# Designing a minibinder against PilT

The target is the twitching motility protein PilT from Candidatus Chloroploca asiatica.

Target sequence: MAFFVVLGFVRFGTESSPNITNHHLTDICISTITIAELQYGVHKSRNVPQNQHALDLFLIPFIVLEFDDSAAQAYGPLRVMLESQGTPIGSLDMLLAAQAIAHSFIFVTNNTTEFSRIPQLTLEDWTKP

Starting binder sequence: MRERFRELWDEVFNAEDRKELERAMSRLKRELAEEVGLDGEVVEPAYRLVAQAVLREIERRRQ

In silico complex, binder last:
């Protein structure tokens, strides 16, 4: 559903980067909810140990975003709003959206039709320019 | 092992143009295949998404 990861970014820095290495994307977050879906894919696969190792190596550069209390606090109002509008979305998608809202992260998805119903989200689709 | 792959990822995120990005991604994927075998299907879509994100950032910097 939201296979496309709740990602956020924190810009470093500013102009003062003479020494730098320009790591603007080093602060991309991946939700533990997205990781749970990737773990499901690993355990469905033909070669579980190999795919688990591949997932571990993929995750190295990312910040893992746990579903915390602030996300839980954002979830209730979000769900009530969607129900009052008659525009339901999937349960996991609501949790991911709540995380992005709670932290003011950009929500990265290729399912922009569904998530555009949530005005508090800033959406990007990285499969398009 | 993790340090080697962190260095490979750094090459991806530091790429300054499409050709550098393609070379860094090819190297990363080759090293992954050598380390875990050829079947990286579970994470392949995720690698593509990251490459697209880096390309978007490269294009953004040109403005």
């Amino acid at each position: 559903m939201a296979f496309f990861v709740v990602l956020g970014f924190v810009r470093f820095g500013t102009e003062s980067s003479p020494n730098i290495t320009n790591h603007h994307l080093t602060d991309i977050c991946i939700s533990t909810i997205t990781i749970a879906e990737l773990q499901y894919g690993v355990h469905k696969s033909r070669n579980v140990p190999q795919n688990q190792h591949a997932l571990d190596l993929f995750l190295i550069p990312f910040i893992v975003l746990e579903f915390d209390d602030s996300a839980a606090q954002a979830y209730g109002p979000l769900r009530v709003m969607l129900e009052s509008q008659g525009t339901p979305i999937g349960s996991l998608d609501m949790l991911l959206a709540a995380q992005a809202i709670a932290h003011s992260f950009i929500f990265v998805t290729n399912n922009t039709t569904e998530f555009s119903r949530i005005p508090q989200l800033t959406l990007e689709d990285w499969t398009k320019p | 092992m993790r340090e080697r792959f962190r260095e490979l990822w750094d090459e991806v995120f530091n790429a300054e143009d499409r050709k550098e990005l393609e070379r860094a991604m090819s190297r990363l994927k080759r090293e992954l295949a050598e380390e875990v075998g050829l079947d990286g299907e579970v994470v392949e879509p995720a690698y593509r998404l990251v490459a697209q994100a880096v390309l978007r950032e490269i294009e953004r910097r040109r403005q």

All structures and binding effects described here are computational predictions, not experimental findings.

## Helix 3 beside the target's Trp126

In terms of predicted binding, Y47H+R56L is neither a gain nor a loss relative to the starting design. On binder helix 3, His47 lies against the target's Phe58 as tyrosine did. Leu56 keeps arginine's contact with target Trp126 but gives up its salt bridge to Glu124, which seems dispensable here.

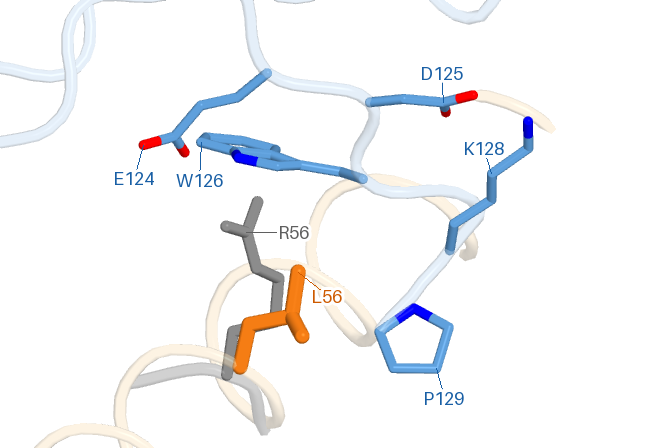
R56L near target Glu124 and Trp126, with the old side chain gray, the new one orange and target residues blue. Each close-up shows one of several predicted models, with close polar atoms joined by dashes; a bond that most other predictions lack is treated as absent in the text.

N14D+A53R doesn't move predicted binding appreciably. Binder residue 14, on helix 1, merely goes from grazing the target's Asn22 to grazing His24. Arg53 rests on target Trp126 as alanine did, so its extra length and charge find no new partner.

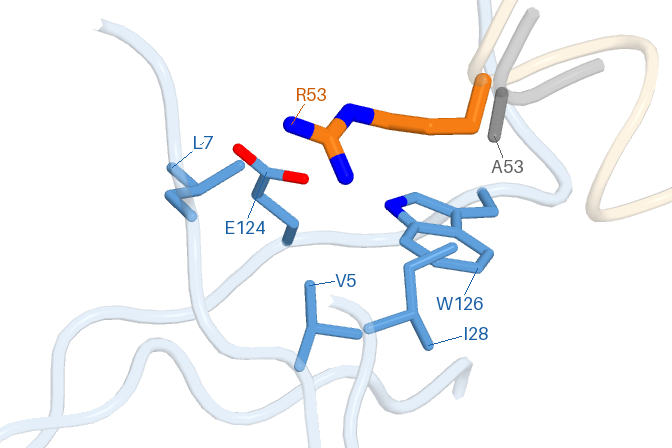
A53R with target Leu7, Ile28 and Trp126.

## The phenylalanines of helix 1

F5I+F13Y is a large loss for predicted binding. In the running best, binder Phe5 covers the target's Leu57, while Phe13 sits among Leu25, Ile28 and Pro61. The variant cannot be placed reliably on the target, so I can only infer that losing one ring, or adding a hydroxyl to the other, disturbs this hydrophobic packing.

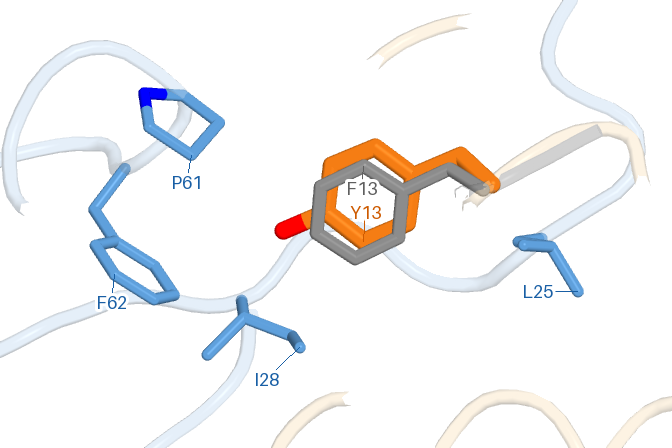
F13Y with target Leu25, Ile28 and Pro61.

Following F13Y+N14S, the modelled complex is less stable, and its geometry is again uncertain. Binder Asn14 had little contact and tolerated aspartate, so suspicion falls on Tyr13, common to both variants. Its hydroxyl may be hard to accommodate among the target's nonpolar side chains.

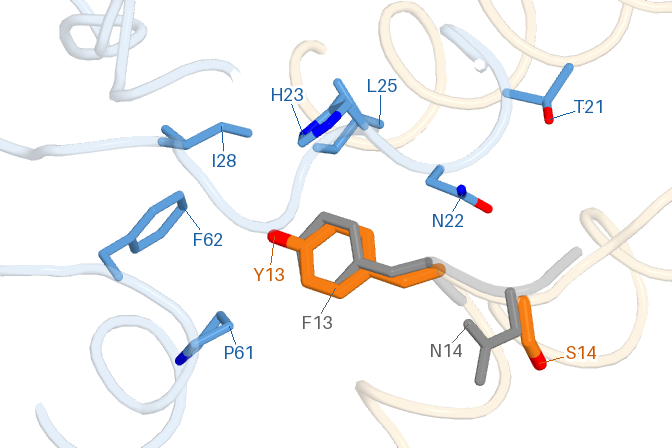
F13Y+N14S with target Asn22, Leu25, Ile28 and Pro61.

## Along helices 2 and 3

For L28M+R56D, predicted affinity is lower than for the running best, and no dependable binding mode emerges. Binder Leu28, on helix 2, had no persistent target contact. Asp56 would replace a salt bridge with a like charge near target Glu124, plausibly worse than neutral leucine, though Met28 could also affect the fold.

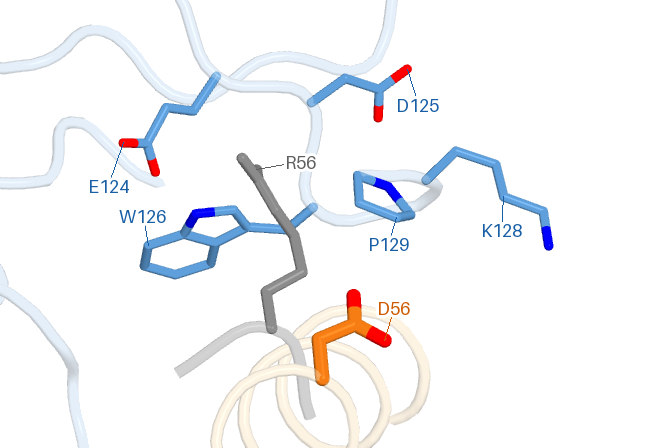
R56D with target Glu124 and Trp126.

In terms of predicted binding, V36M+Q52I is a long step backward. Binder Val36 had fitted against the target's His53 and Ala54, and Gln52 against Trp126. Methionine may be too long for the first site, or branched isoleucine awkward at the second, but the variant's placement is too uncertain to tell.

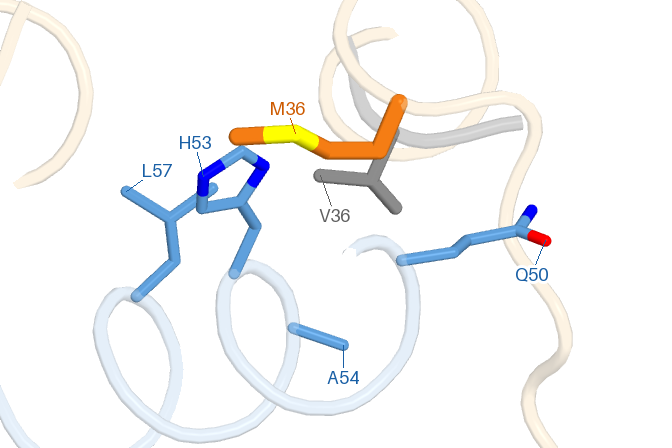
V36M with target His53 and Ala54.

P45V+R56L sharply impairs predicted binding and leaves no convincing docked structure. Leu56 was tolerated earlier, which points toward the loss of binder Pro45. That proline makes no sustained target contact, so contacts offer no explanation; it may shape the start of helix 3.

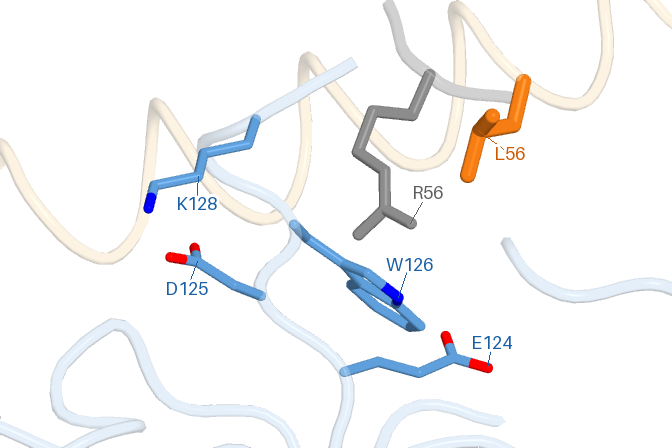
R56L with target Glu124 and Trp126.

A53I+E57D is a gain for predicted binding and becomes the running best. Binder residue 53 trades alanine's contact with target Trp126 for packing against Ile28. Asp57 settles against target His24 and Leu25, where the longer glutamate had no steady partner, and binder Pro45 now meets target Phe4. Helix 3 appears better seated, though either mutation could be responsible.

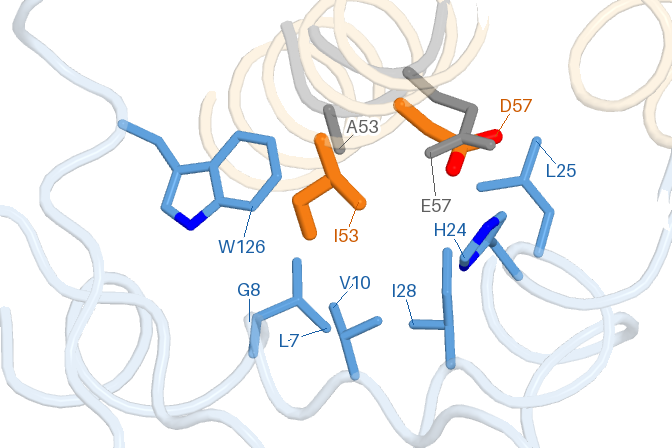
A53I+E57D with target His24, Leu25, Ile28 and Trp126.

Following Y47F+L49A, the modelled complex is more stable, and both mutations are carried forward. Binder Phe47 keeps the contact with target Phe58 while shedding a hydroxyl. Ala49 only brushes target Leu7, against which leucine had packed. The contacts do not explain the gain, although a smaller side chain might let the helix sit closer.

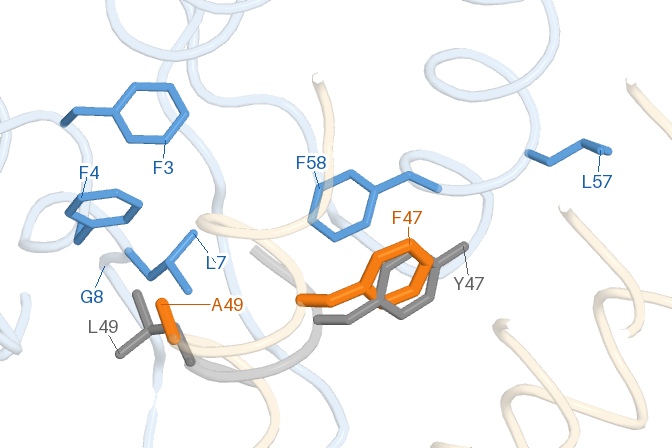
Y47F+L49A with target Leu7 and Phe58.

## Around the target's Leu57 and Phe58

For W9F+F47I, predicted affinity is much lower than for the running best. Binder Trp9 hydrogen-bonds to the backbone of target Leu57 and packs against Phe58, Pro61 and Phe62. Phenylalanine has no ring NH to donate, and it loses both that bond and the Phe62 contact. Ile47 still touches target Phe58, but without an aromatic face. Either change could be costly, and binder Leu38 also loses its target contacts.

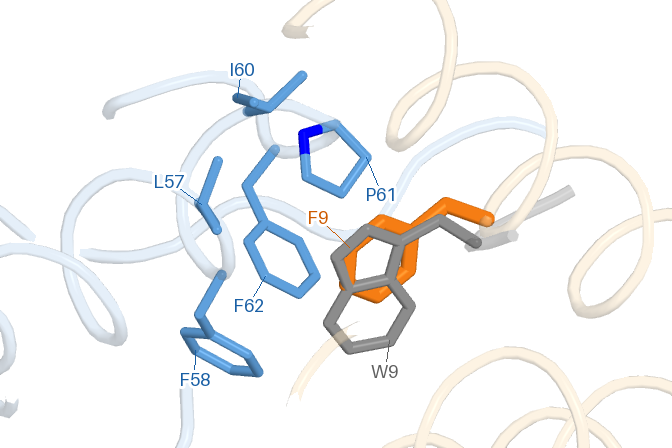
W9F with target Leu57, Phe58, Pro61 and Phe62.

In terms of predicted binding, R2Y+E35D is a major step backward. Binder Tyr2 lies on target Ile60 as arginine did, but Asp35, a methylene shorter than glutamate, no longer reaches His53. Binder Val36 also slips off target Ala54, and Trp9 exchanges Phe62 for Ile60, suggesting a wider shift in the interface.

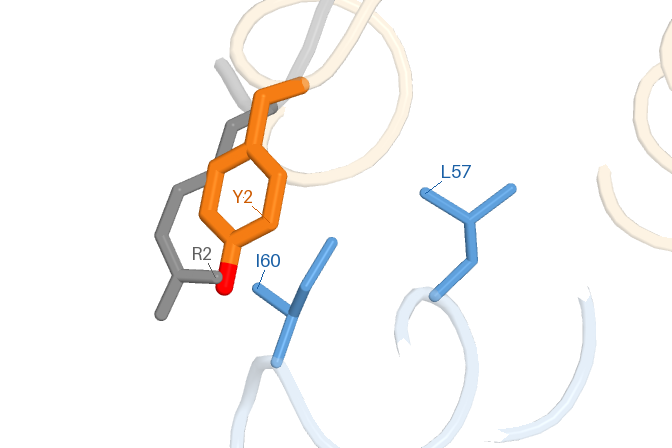
R2Y with target Leu57 and Ile60.

## The connecting loop and the flanking helices

D39P+I53L severely impairs predicted binding. In the binder's loop, Asp39 only grazed target Asn51, and proline makes no lasting contact while restricting the backbone. Ile53 had nestled among target Leu7, Ile28 and Val108; leucine keeps Val108 but exchanges the others for Trp126. Side-chain shape may matter here, though the proline could equally be at fault.

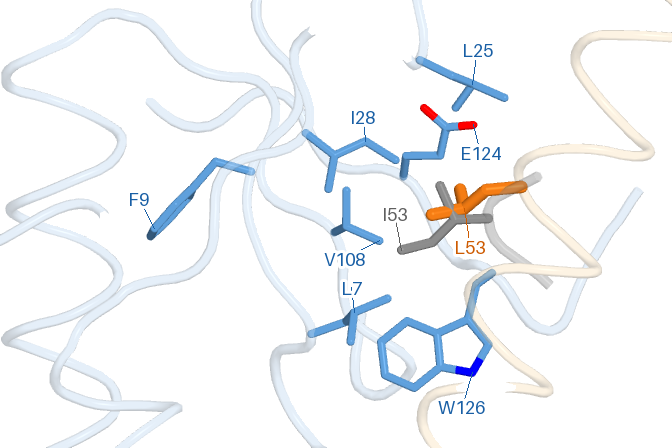
I53L with target Leu7, Ile28, Val108 and Trp126.

R6F+I53Q is a heavy loss for predicted binding, with no trustworthy arrangement of the complex. Binder Arg6 had packed on target Ile60 and hydrogen-bonded to its backbone, a bond phenylalanine's side chain cannot make. Gln53 would bring an amide into the hydrophobic site isoleucine fills, presumably forfeiting some of that packing.

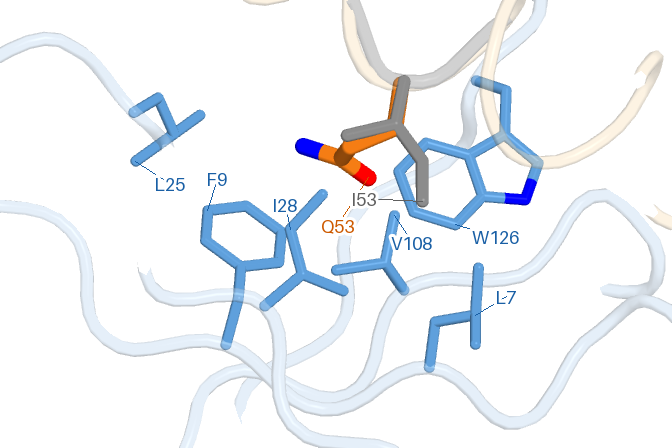
I53Q laid onto the earlier design's pose, with target Leu7, Ile28 and Val108.

Following R2L+V36Q, the modelled complex is far less stable and poorly defined. Binder Leu2 could in principle replace arginine against target Ile60. Gln36, like methionine before it, puts a longer side chain where valine meets target His53 and Ala54, which hints that space is tight.

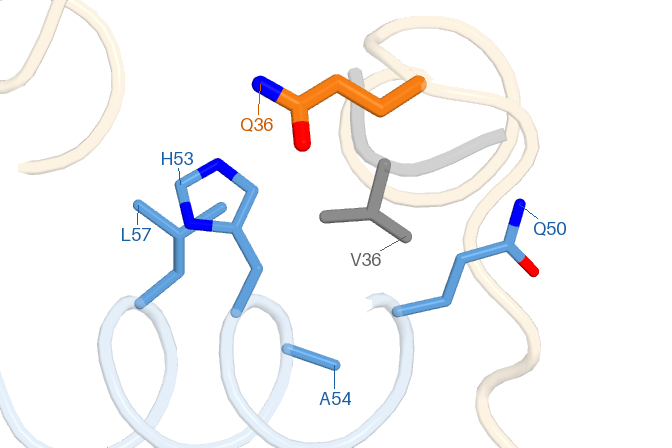
V36Q with target His53 and Ala54.

For R2L+L38Q, predicted affinity is similar to that of the running best, which stays unchanged. Binder Leu2 does keep the contact with target Ile60, making V36Q the likelier cause of the previous loss. In the loop, Leu38 had leaned on target Asn47 and Gln50. Glutamine retains Gln50 and hydrogen-bonds to Asn47 and Asn51, perhaps merely replacing bonds to water.

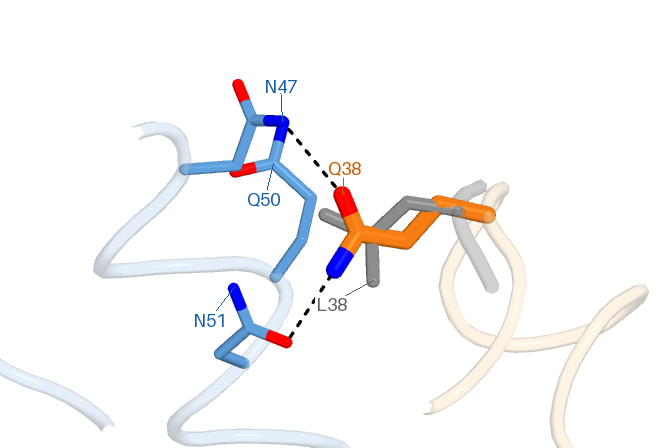
L38Q with target Asn47, Gln50 and Asn51.

In terms of predicted binding, L38G+A46E is an improvement, and it becomes the running best. Binder Gly38 gives up leucine's packing and just skims target Gln50, but the backbones of binder Gly37 and Glu41 now hydrogen-bond to target Gln50 and Asn51, respectively. Glycine may let the loop settle closer. On helix 3, Glu46 keeps alanine's contact with target Phe58 and extends to the target's Met1 and Leu38, probably using its methylene groups. The two contributions cannot be separated.

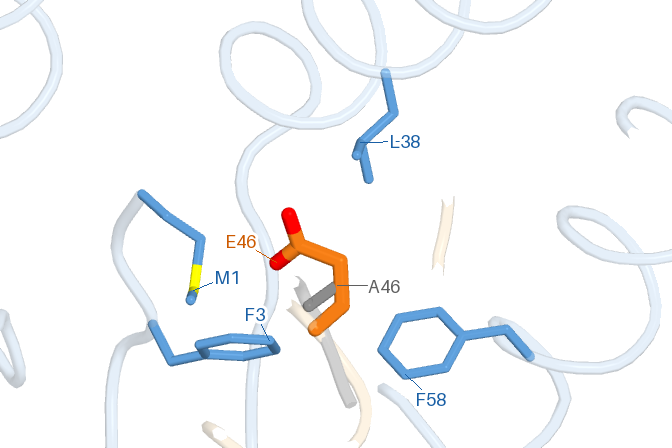
A46E with target Met1, Leu38 and Phe58.

R6F+F13E greatly impairs predicted binding. Binder Phe6 still lies on target Ile60, but Glu13 abandons phenylalanine's contacts with Ile28 and Pro61 for His24 and Leu25. It hydrogen-bonds to the Leu25 backbone, while binder Asp57 loses that same bond and Arg61 leaves target His24. The two carboxylates may be competing, although R6F also appeared in an earlier loss.

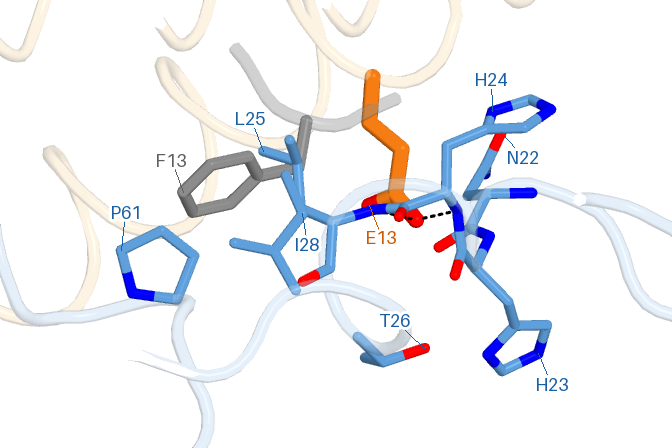
F13E with target His24, Leu25, Ile28 and Pro61.

## What PilT wants from a binder

The best design overall carries L38G+A46E+Y47F+L49A+A53I+E57D. It is predicted to bind far better than the starting design, with a confidently modelled interface.

Final binder sequence: MRERFRELWDEVFNAEDRKELERAMSRLKRELAEEVGGDGEVVEPEFRAVAQIVLRDIERRRQ

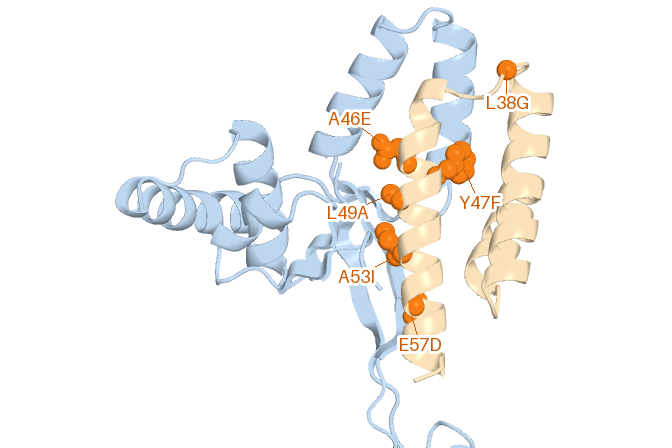
The final complex, with the target pale blue, the binder pale orange and side chains that differ from the start as orange spheres.

The predictions favor hydrophobic coverage of the target's Leu57, Phe58 and Pro61. On binder helix 1, that means Phe5, Phe13 and Trp9 with its hydrogen bond to the target backbone. Helix 3 adds Val43, Val50 and an aromatic residue at 47 around target Phe58, while Ile53 sits among target Phe3, Val5, Leu25, Ile28 and Val108.

They also favor compact binder residues where the fit seems close: Val36 against target Ala54, Ala49, and Gly38 in a loop whose backbone bonds to target Gln50 and Asn51. Longer side chains suit binder positions 35 and 46, where glutamates reach target His53 and Met1, respectively. Binder Asp57 bonds to the backbone of target Leu25, and Arg56 and Arg60 pair with target Glu124, although leucine was tolerated at 56.

Since the mutations came in pairs, the cautions remain inferences. The predictions argue against polar groups at binder position 13, longer side chains at 36, an acid at 56 and proline at 39, and against replacing Arg6, Trp9, Pro45 or Ile53. A new hydrogen bond seems to offer little when it comes at the cost of hydrophobic packing and an existing bond.